# Side-chain swaps in a minibinder against a maleylpyruvate isomerase metal-binding domain protein

An exposed histidine stood near one edge of the target's binding site, next to an arginine and a glutamine-bearing loop. The target was a mycothiol-dependent maleylpyruvate isomerase metal-binding domain-containing protein from the Terrabacteria group, possibly represented by just one domain. The binder was an 80-residue miniprotein.

Target sequence: MKIESPAFTLDDVKTFMDTYLDRERNLLADRLQHASERLAALAPRIKAEHGDENSQPNAWTAHELLAHLAVLSKFYGVLVHRISTDQLPNMNLLEAVHLRDTVGHQLSQLEPADLVRMTLVDHERTIKTLRTSDPQALRKTAELGDGITMTAEEVARLPLVSHLELHIEQLEKLLA

Starting binder sequence: SINRDFELLVRITEPLVKNPNAEDEDAVEDEKDILMIAELFIKNNKISKEAIEKYKEVKALFERLVKEGRERIKARGGKR

The two are predicted to dock like this:
Amino acid sequence: MKIESPAFTLDDVKTFMDTYLDRERNLLADRLQHASERLAALAPRIKAEHGDENSQPNAWTAHELLAHLAVLSKFYGVLVHRISTDQLPNMNLLEAVHLRDTVGHQLSQLEPADLVRMTLVDHERTIKTLRTSDPQALRKTAELGDGITMTAEEVARLPLVSHLELHIEQLEKLLA
Amino acid sequence: SINRDFELLVRITEPLVKNPNAEDEDAVEDEKDILMIAELFIKNNKISKEAIEKYKEVKALFERLVKEGRERIKARGGKR
């Protein structure tokens, strides 16, 4: 009897999926690490300045944008950790997003250096979660109200990392 | 209103802080940061006495539960 190729087993599929998921979460962690390093490099330029600071009408100042980054990093970092460890109670995302913005306004009253330090610490915690969790843990889901369901990885990828990268570009532009 | 936003903060975070996992130090630190944000609201705004009293109950419960959890870990010989 001639066998042209070995059969693809269920264990082979599981191994392939685990390898892929492990690569994808580490690539996501690398993106977050890079974004965090970009922010740290900008940090010395985010301070109270006298004189003419050019900002677009209706645009955030660099300090306000930094406060927004701080609340994004904490809010979504907490979600990533809690979803992936089965520690998140039910919540309503739309209510939480409104609150997130109000918290961002309160945080804008902190000094830029404190906001940077807080944000970088939150990034380190989320990077740790992304690199050290079982890859399948990041596939766990949360019900976020109003029919919204997200995995921990989706929260890390879209509202955290992609959102952070966008605002870091905005911050670099403000400081240019 | 800012008082309603503070009440929402407490309501949303209460489930997070009333079941702390003392062995998960990152989760405990996140919950401490949430409480710091609540203190910032109180410091910078007029928050009603009723809302502040609710917050104080949640904070006290969190601090007690974390302390008790850490004591249980120490009694098992597994301090973190």

That histidine, target H81, lay near the charged target residues K74, R82, D122, R125 and K128. Another stretch of the target, from E95 to L110, mixed polar side chains with greasy ones such as L99, V103 and L107. The binder met these surfaces mainly with its first two helices and the loop between them.

Nothing here was measured: structures were computed, and each verdict on binding came from a predicted score for the interface. In each round a script made one or more swaps in the template, meaning the best design so far, and the result was compared with that template.

## Round 1: A27K

A27K, in the binder's second helix, was predicted to diminish binding. The alanine had only grazed target H81, R82 and Q87. Lysine formed a hydrogen bond to Q87, but binder D24 lost its hydrogen bond to target H81, and binder L16 came away from target P89. A long, positive side chain may have been an awkward neighbor for R82, so that the new bond cost more than it gave.

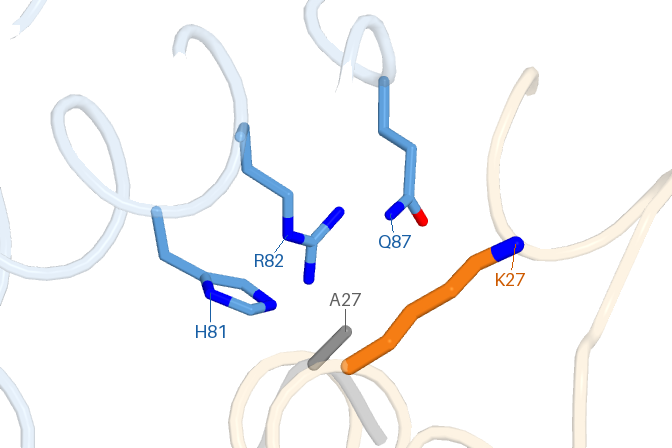
A27K beside target H81, R82 and Q87, with the old side chain in gray, the new one in orange and target residues in blue. Throughout, dashed lines are the polar contacts of just the one model drawn; the discussion ignores those that don't recur across predictions.

## Round 2: D33V+L40F

With D33V+L40F, both in the second helix, the modelled interaction got much weaker. Binder D33 had made salt bridges to target K74 and R125, despite lying close to the like-charged target D122. Valine kept only a nonpolar contact with K74. Binder L40 had nestled against target Q106, L107 and L110, whereas phenylalanine rested on Q109 and L110. Either the missing charge or the displaced packing could have been responsible.

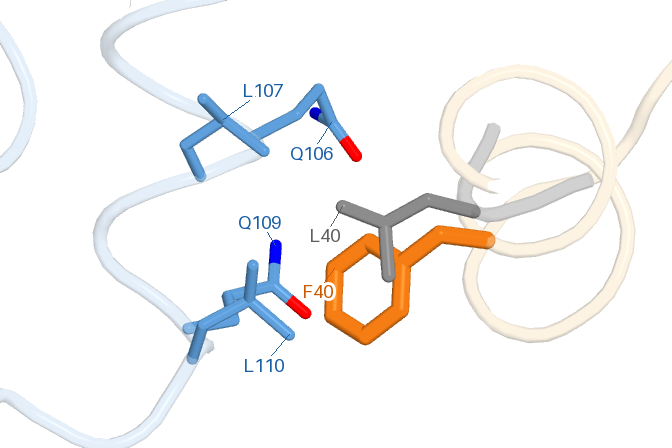
L40F with target Q106, L107, Q109 and L110.

## Round 3: L16P+D33S

The predicted effect of L16P+D33S was negative. In the first helix, binder L16 had leaned on target R82 and P89, and proline held neither contact. Proline also lacks the backbone NH that a helix uses for hydrogen bonding, which may explain why neighboring binder P15 left target P89. Serine at binder position 33 hydrogen-bonded to target K74 but could not replace the salt bridges. Binder D24 also lost its bond to target Q87. The two swaps could not be judged separately.

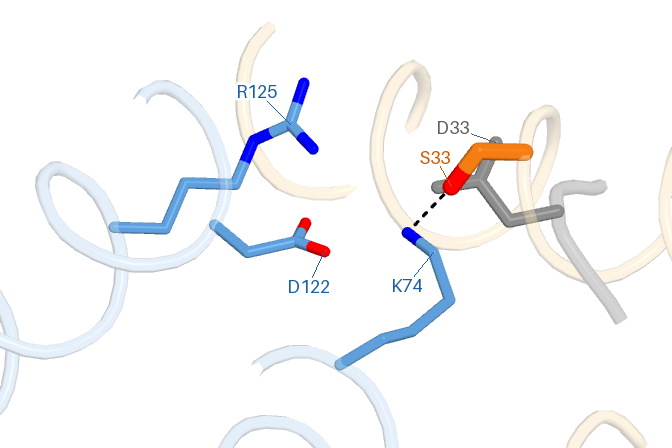
D33S with target K74, D122 and R125.

## Round 4: I2L+D26S

I2L+D26S was inferior to the template by the score. Near the binder's N-terminus, isoleucine and leucine alike only brushed target T102 and Q106. The clearer change came in the second helix, where binder D26 gave up a salt bridge to target K128 and the serine settled against target H81. Losing the charge pair was the likelier cause, although neither swap was tried alone.

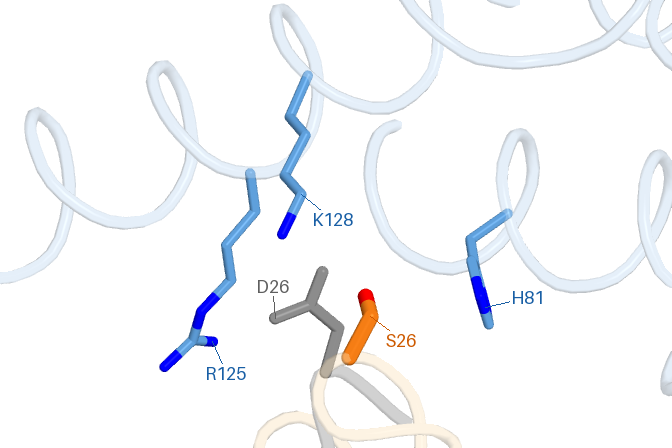
D26S with target H81, R125 and K128.

## Round 5: F41D

F41D was predicted to diminish binding sharply. The ring of binder F41, in the second helix, had covered target T102, V103 and Q106. With aspartate there, the binder could no longer be placed on the target with confidence, so no new contacts could be read. The swap presumably removed a broad nonpolar surface and put a charge where shedding water would be costly.

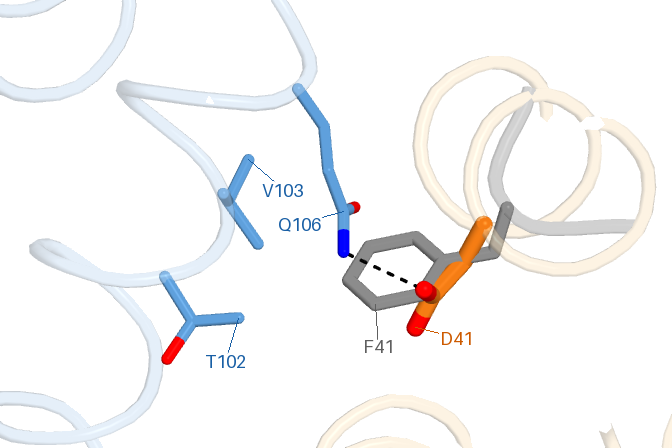
F41D with target T102, V103 and Q106.

## Round 6: D24E

The modelled interaction got weaker with D24E. From the loop between the binder's first two helices, D24 had hydrogen-bonded to target H81 and Q87. Glutamate carried the same charge on a chain one carbon longer, yet it merely skimmed H81. Contacts elsewhere were reshuffled, with binder L16 leaving target P89 and binder D30 leaving target V78. Because the charge was unchanged, reach and geometry seemed to matter here.

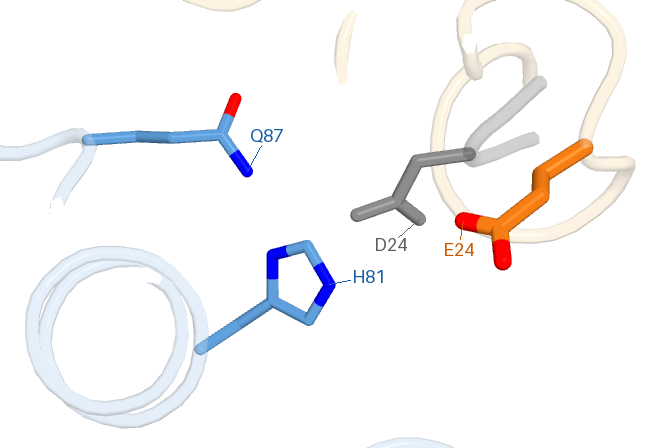
D24E with target H81 and Q87.

## Round 7: R11E

R11E, in the first helix, was predicted to boost binding. Binder R11 had formed a salt bridge with target E95, and the glutamate found no lasting partner. The gains appeared in the second helix, where binder D30 paired with target K74, binder M36 met target M118, and binder N44 hydrogen-bonded to target Q106.

The local contacts did not explain this result. An exposed salt bridge is often worth little, since water solvates both partners well, and releasing this one may have let the binder settle differently. The R11E design became the template.

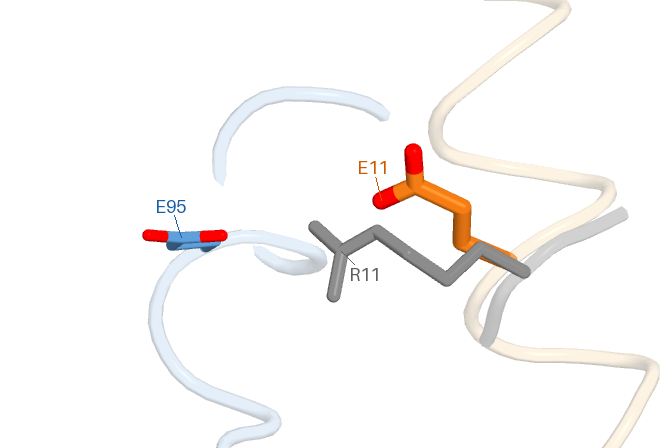
R11E with target E95.

## Round 8: N45L

For N45L, in the loop after the second helix, the predicted effect was negative. Binder N45 had hydrogen-bonded to target Q106, while leucine could only lie against it. Binder R4 and D5 picked up contacts with target E95 and H98, respectively, but binder I12 and P15 lost packing and binder N21 lost a hydrogen bond to target Q87. The glutamine at target position 106 appeared to be better served from this loop by a polar partner.

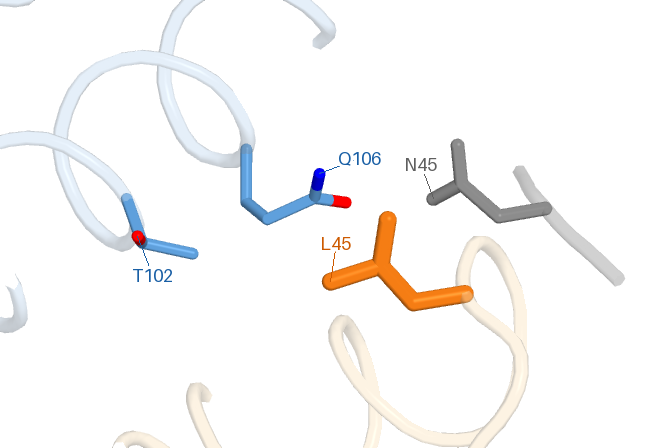
N45L with target T102 and Q106.

## Round 9: D24E

D24E, now made in the template carrying R11E, was far inferior by the score. The hydrogen bonds from binder position 24 to target H81 and Q87 vanished again, and this time glutamate kept no steady hold on the target at all. Binder N21 also let go of target Q87, and binder D33 lost its salt bridge to target R125. Extra packing along the second helix evidently did not compensate.

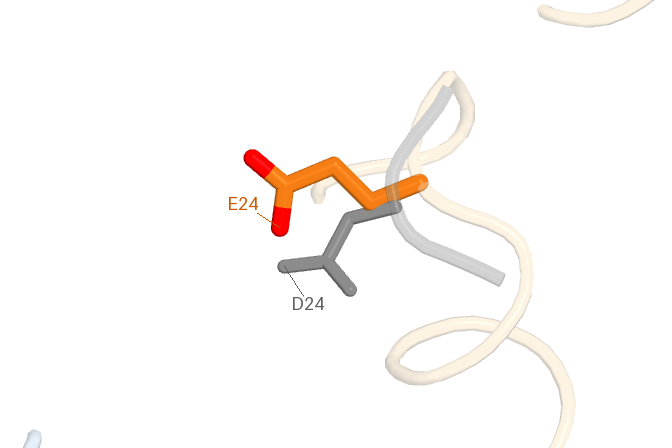
D24E with the old binder laid onto the new pose, and no target residue close enough to be drawn.

## Round 10: I12F

I12F, in the first helix, made the modelled interaction weaker. Binder I12 had touched target A96, and the larger ring spread over target E95, A96 and L99. Far from the swap, binder N44 lost its hydrogen bond to target Q106. The contacts gave no clear explanation, but covering more surface was evidently not enough.

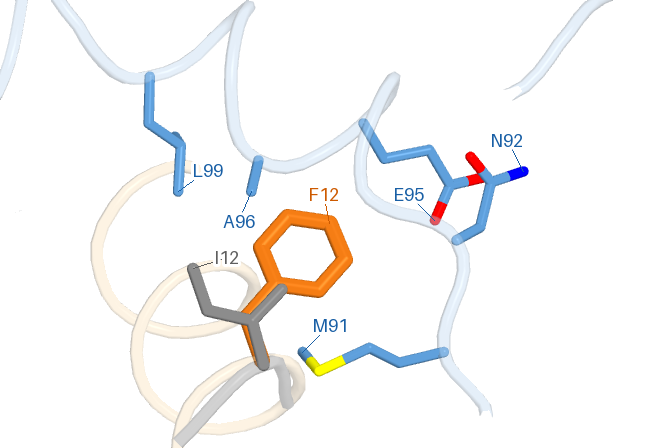
I12F with target M91, N92, E95, A96 and L99.

## Round 11: I12T+L40R

I12T+L40R had a strongly negative predicted effect. Threonine at binder position 12 left target A96, meeting target M91 and forming a backbone hydrogen bond with target R82. Arginine at binder position 40 kept target L110 but lost Q106 and L107, a plausible price for putting a charge on a largely greasy patch. The hydrogen bonds from binder N21 and N44 disappeared too. Both swaps replaced a hydrophobic side chain with a polar one, and either could have done the damage.

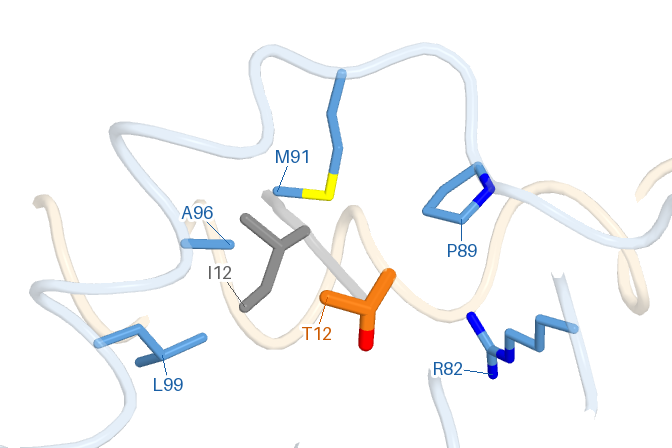
I12T with target R82, P89, M91, A96 and L99.

## Round 12: L8Y

By the score, L8Y was inferior. Binder L8, in the first helix, had rested on target L99. Tyrosine kept that contact, added target E95 and A96, and hydrogen-bonded to the backbone of target N92. These gains did not account for the outcome. As with I12F, an aromatic ring may simply have fitted this surface less comfortably than the aliphatic side chain it replaced.

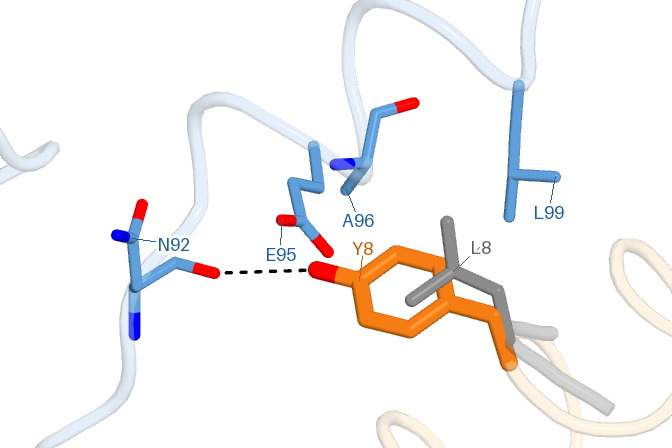
L8Y with target N92, E95, A96 and L99.

## Round 13: I12L+D24K

The modelled interaction got far weaker with I12L+D24K, and the binder shifted on the target. Leucine at binder position 12 traded target A96 for F75, P89 and M91, with a backbone hydrogen bond to target R82. Lysine at binder position 24 lost the bonds to target H81 and Q87 and found no stable replacement. Binder L8 also moved from target L99 to M91. The earlier D24E results made the lysine a natural suspect, although this pair did not isolate it.

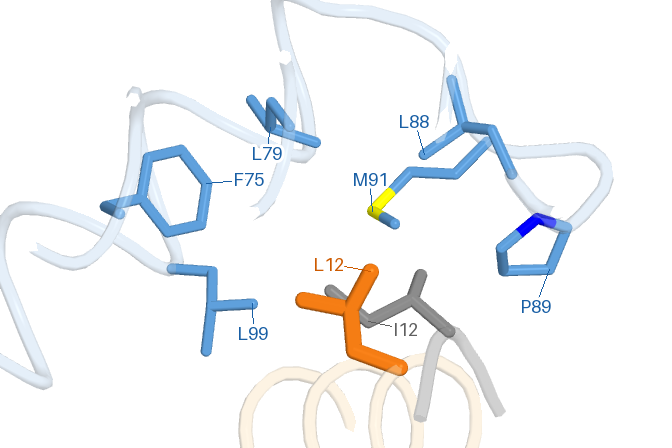
I12L with target F75, L79, L88, P89, M91 and L99, the old binder laid onto the new pose.

## Round 14: I37M

The predicted effect of I37M, in the second helix, was positive. Binder I37 had contacted target V103, and methionine reached target K74 and L107 as well. Being longer, unbranched and flexible, it could probably follow the surface between them better than isoleucine. In the first helix, binder D5 gained a hydrogen bond to target H98, L8 met target A96, and L16 made a backbone hydrogen bond with target R82. The template now carried R11E+I37M.

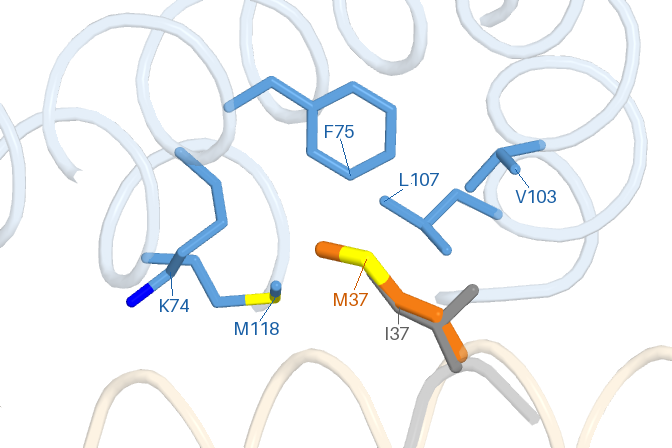
I37M with target K74, F75, V103, L107 and M118.

## Round 15: P20M+A38L

P20M+A38L was superior by the score. Binder P20, in the loop, had made no persistent contact, and methionine only just reached target R82 and Q87. Binder position 38, in the second helix, stayed clear of the target as either alanine or leucine. Binder N21 gained a backbone hydrogen bond with target Q87, while a few contacts were lost, including that of binder M37 with target V103.

Direct contacts explained little. Removing proline may have freed the loop, or leucine may have steadied the binder's own fold, but neither could be credited alone. Both swaps joined the template.

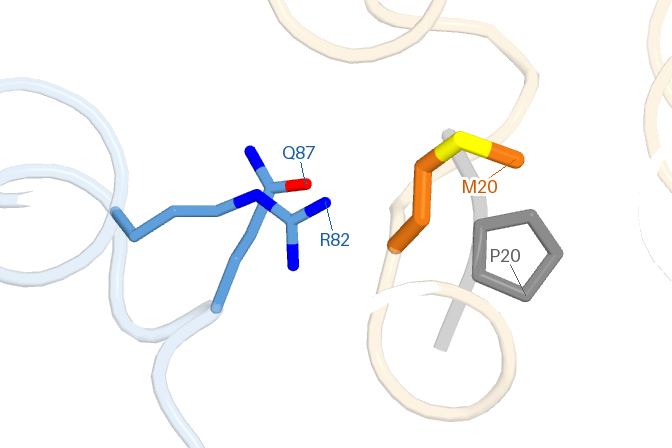
P20M with target R82 and Q87.

## Round 16: D24N+N44Y

D24N+N44Y was predicted to diminish binding greatly. Binder D24 had lain against target H81 and hydrogen-bonded to it and to Q87, while binder N44, at the end of the second helix, had only lightly touched target Q106 and Q109. The variant gave no trustworthy placement on the target. Asparagine kept the size of aspartate without its charge, which may have mattered, but the bulky tyrosine could also have been responsible.

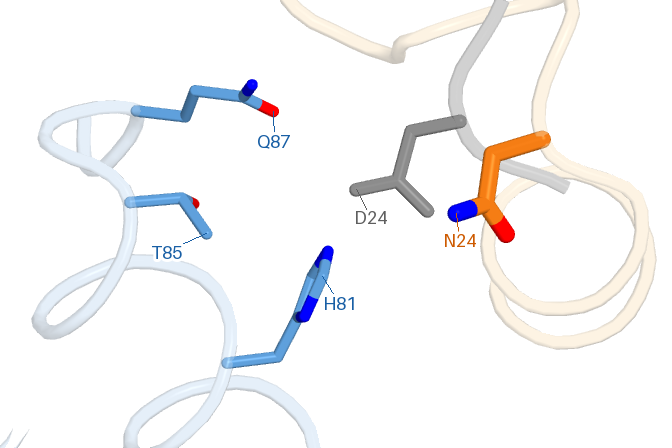
D24N with target H81, T85 and Q87.

## The final design

The best design overall carried R11E+P20M+I37M+A38L. It was far superior to the start by the score, and its interface was predicted with confidence.

Final binder sequence: SINRDFELLVEITEPLVKNMNAEDEDAVEDEKDILMMLELFIKNNKISKEAIEKYKEVKALFERLVKEGRERIKARGGKR

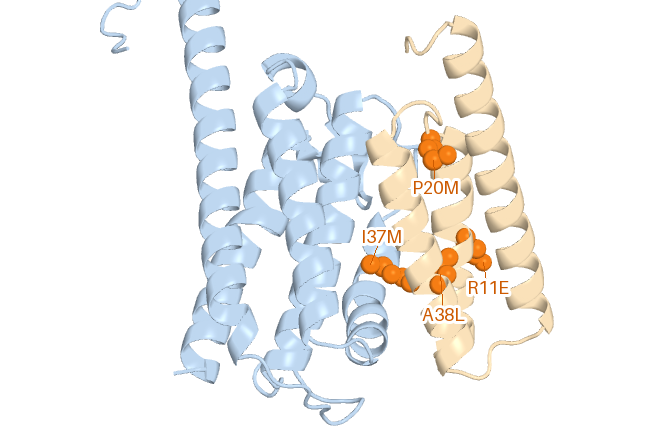
The whole final complex, with the target in pale blue, the binder in pale orange and the side chains that differ from the start as orange spheres.

## What this target wants from a binder

The predictions favored a hydrophobic face on the binder's second helix. It had F41 over target T102, V103 and Q106, L40 against target Q106, L107 and L110, and a flexible M37 reaching target K74 and L107. A charge at position 41 was strongly disfavored, as were the paired swaps that changed L40. Just beyond the helix, binder N45 was preferred over leucine as a partner for target Q106.

Toward the target's basic residues, the predictions favored acids. Binder D30 and D33 paired with target K74 and R125, binder D26 with target K128, and binder E31 with target R82. Only D26 and D33 were tested, always alongside another swap. The evidence was firmer for binder D24, whose short acidic side chain bonded to target H81 and Q87. Every design that replaced it had weaker predicted binding, even with glutamate.

Along the first helix, the predictions favored keeping aliphatic side chains at binder positions 8, 12 and 16, and glutamate over arginine at position 11. They argued against aromatic rings at positions 8 and 12, lysine at position 27 and, less certainly, proline at position 16. An added contact was no guarantee of stronger predicted binding, and the favored swaps all left binder D24, the acidic cluster, L40 and F41 in place.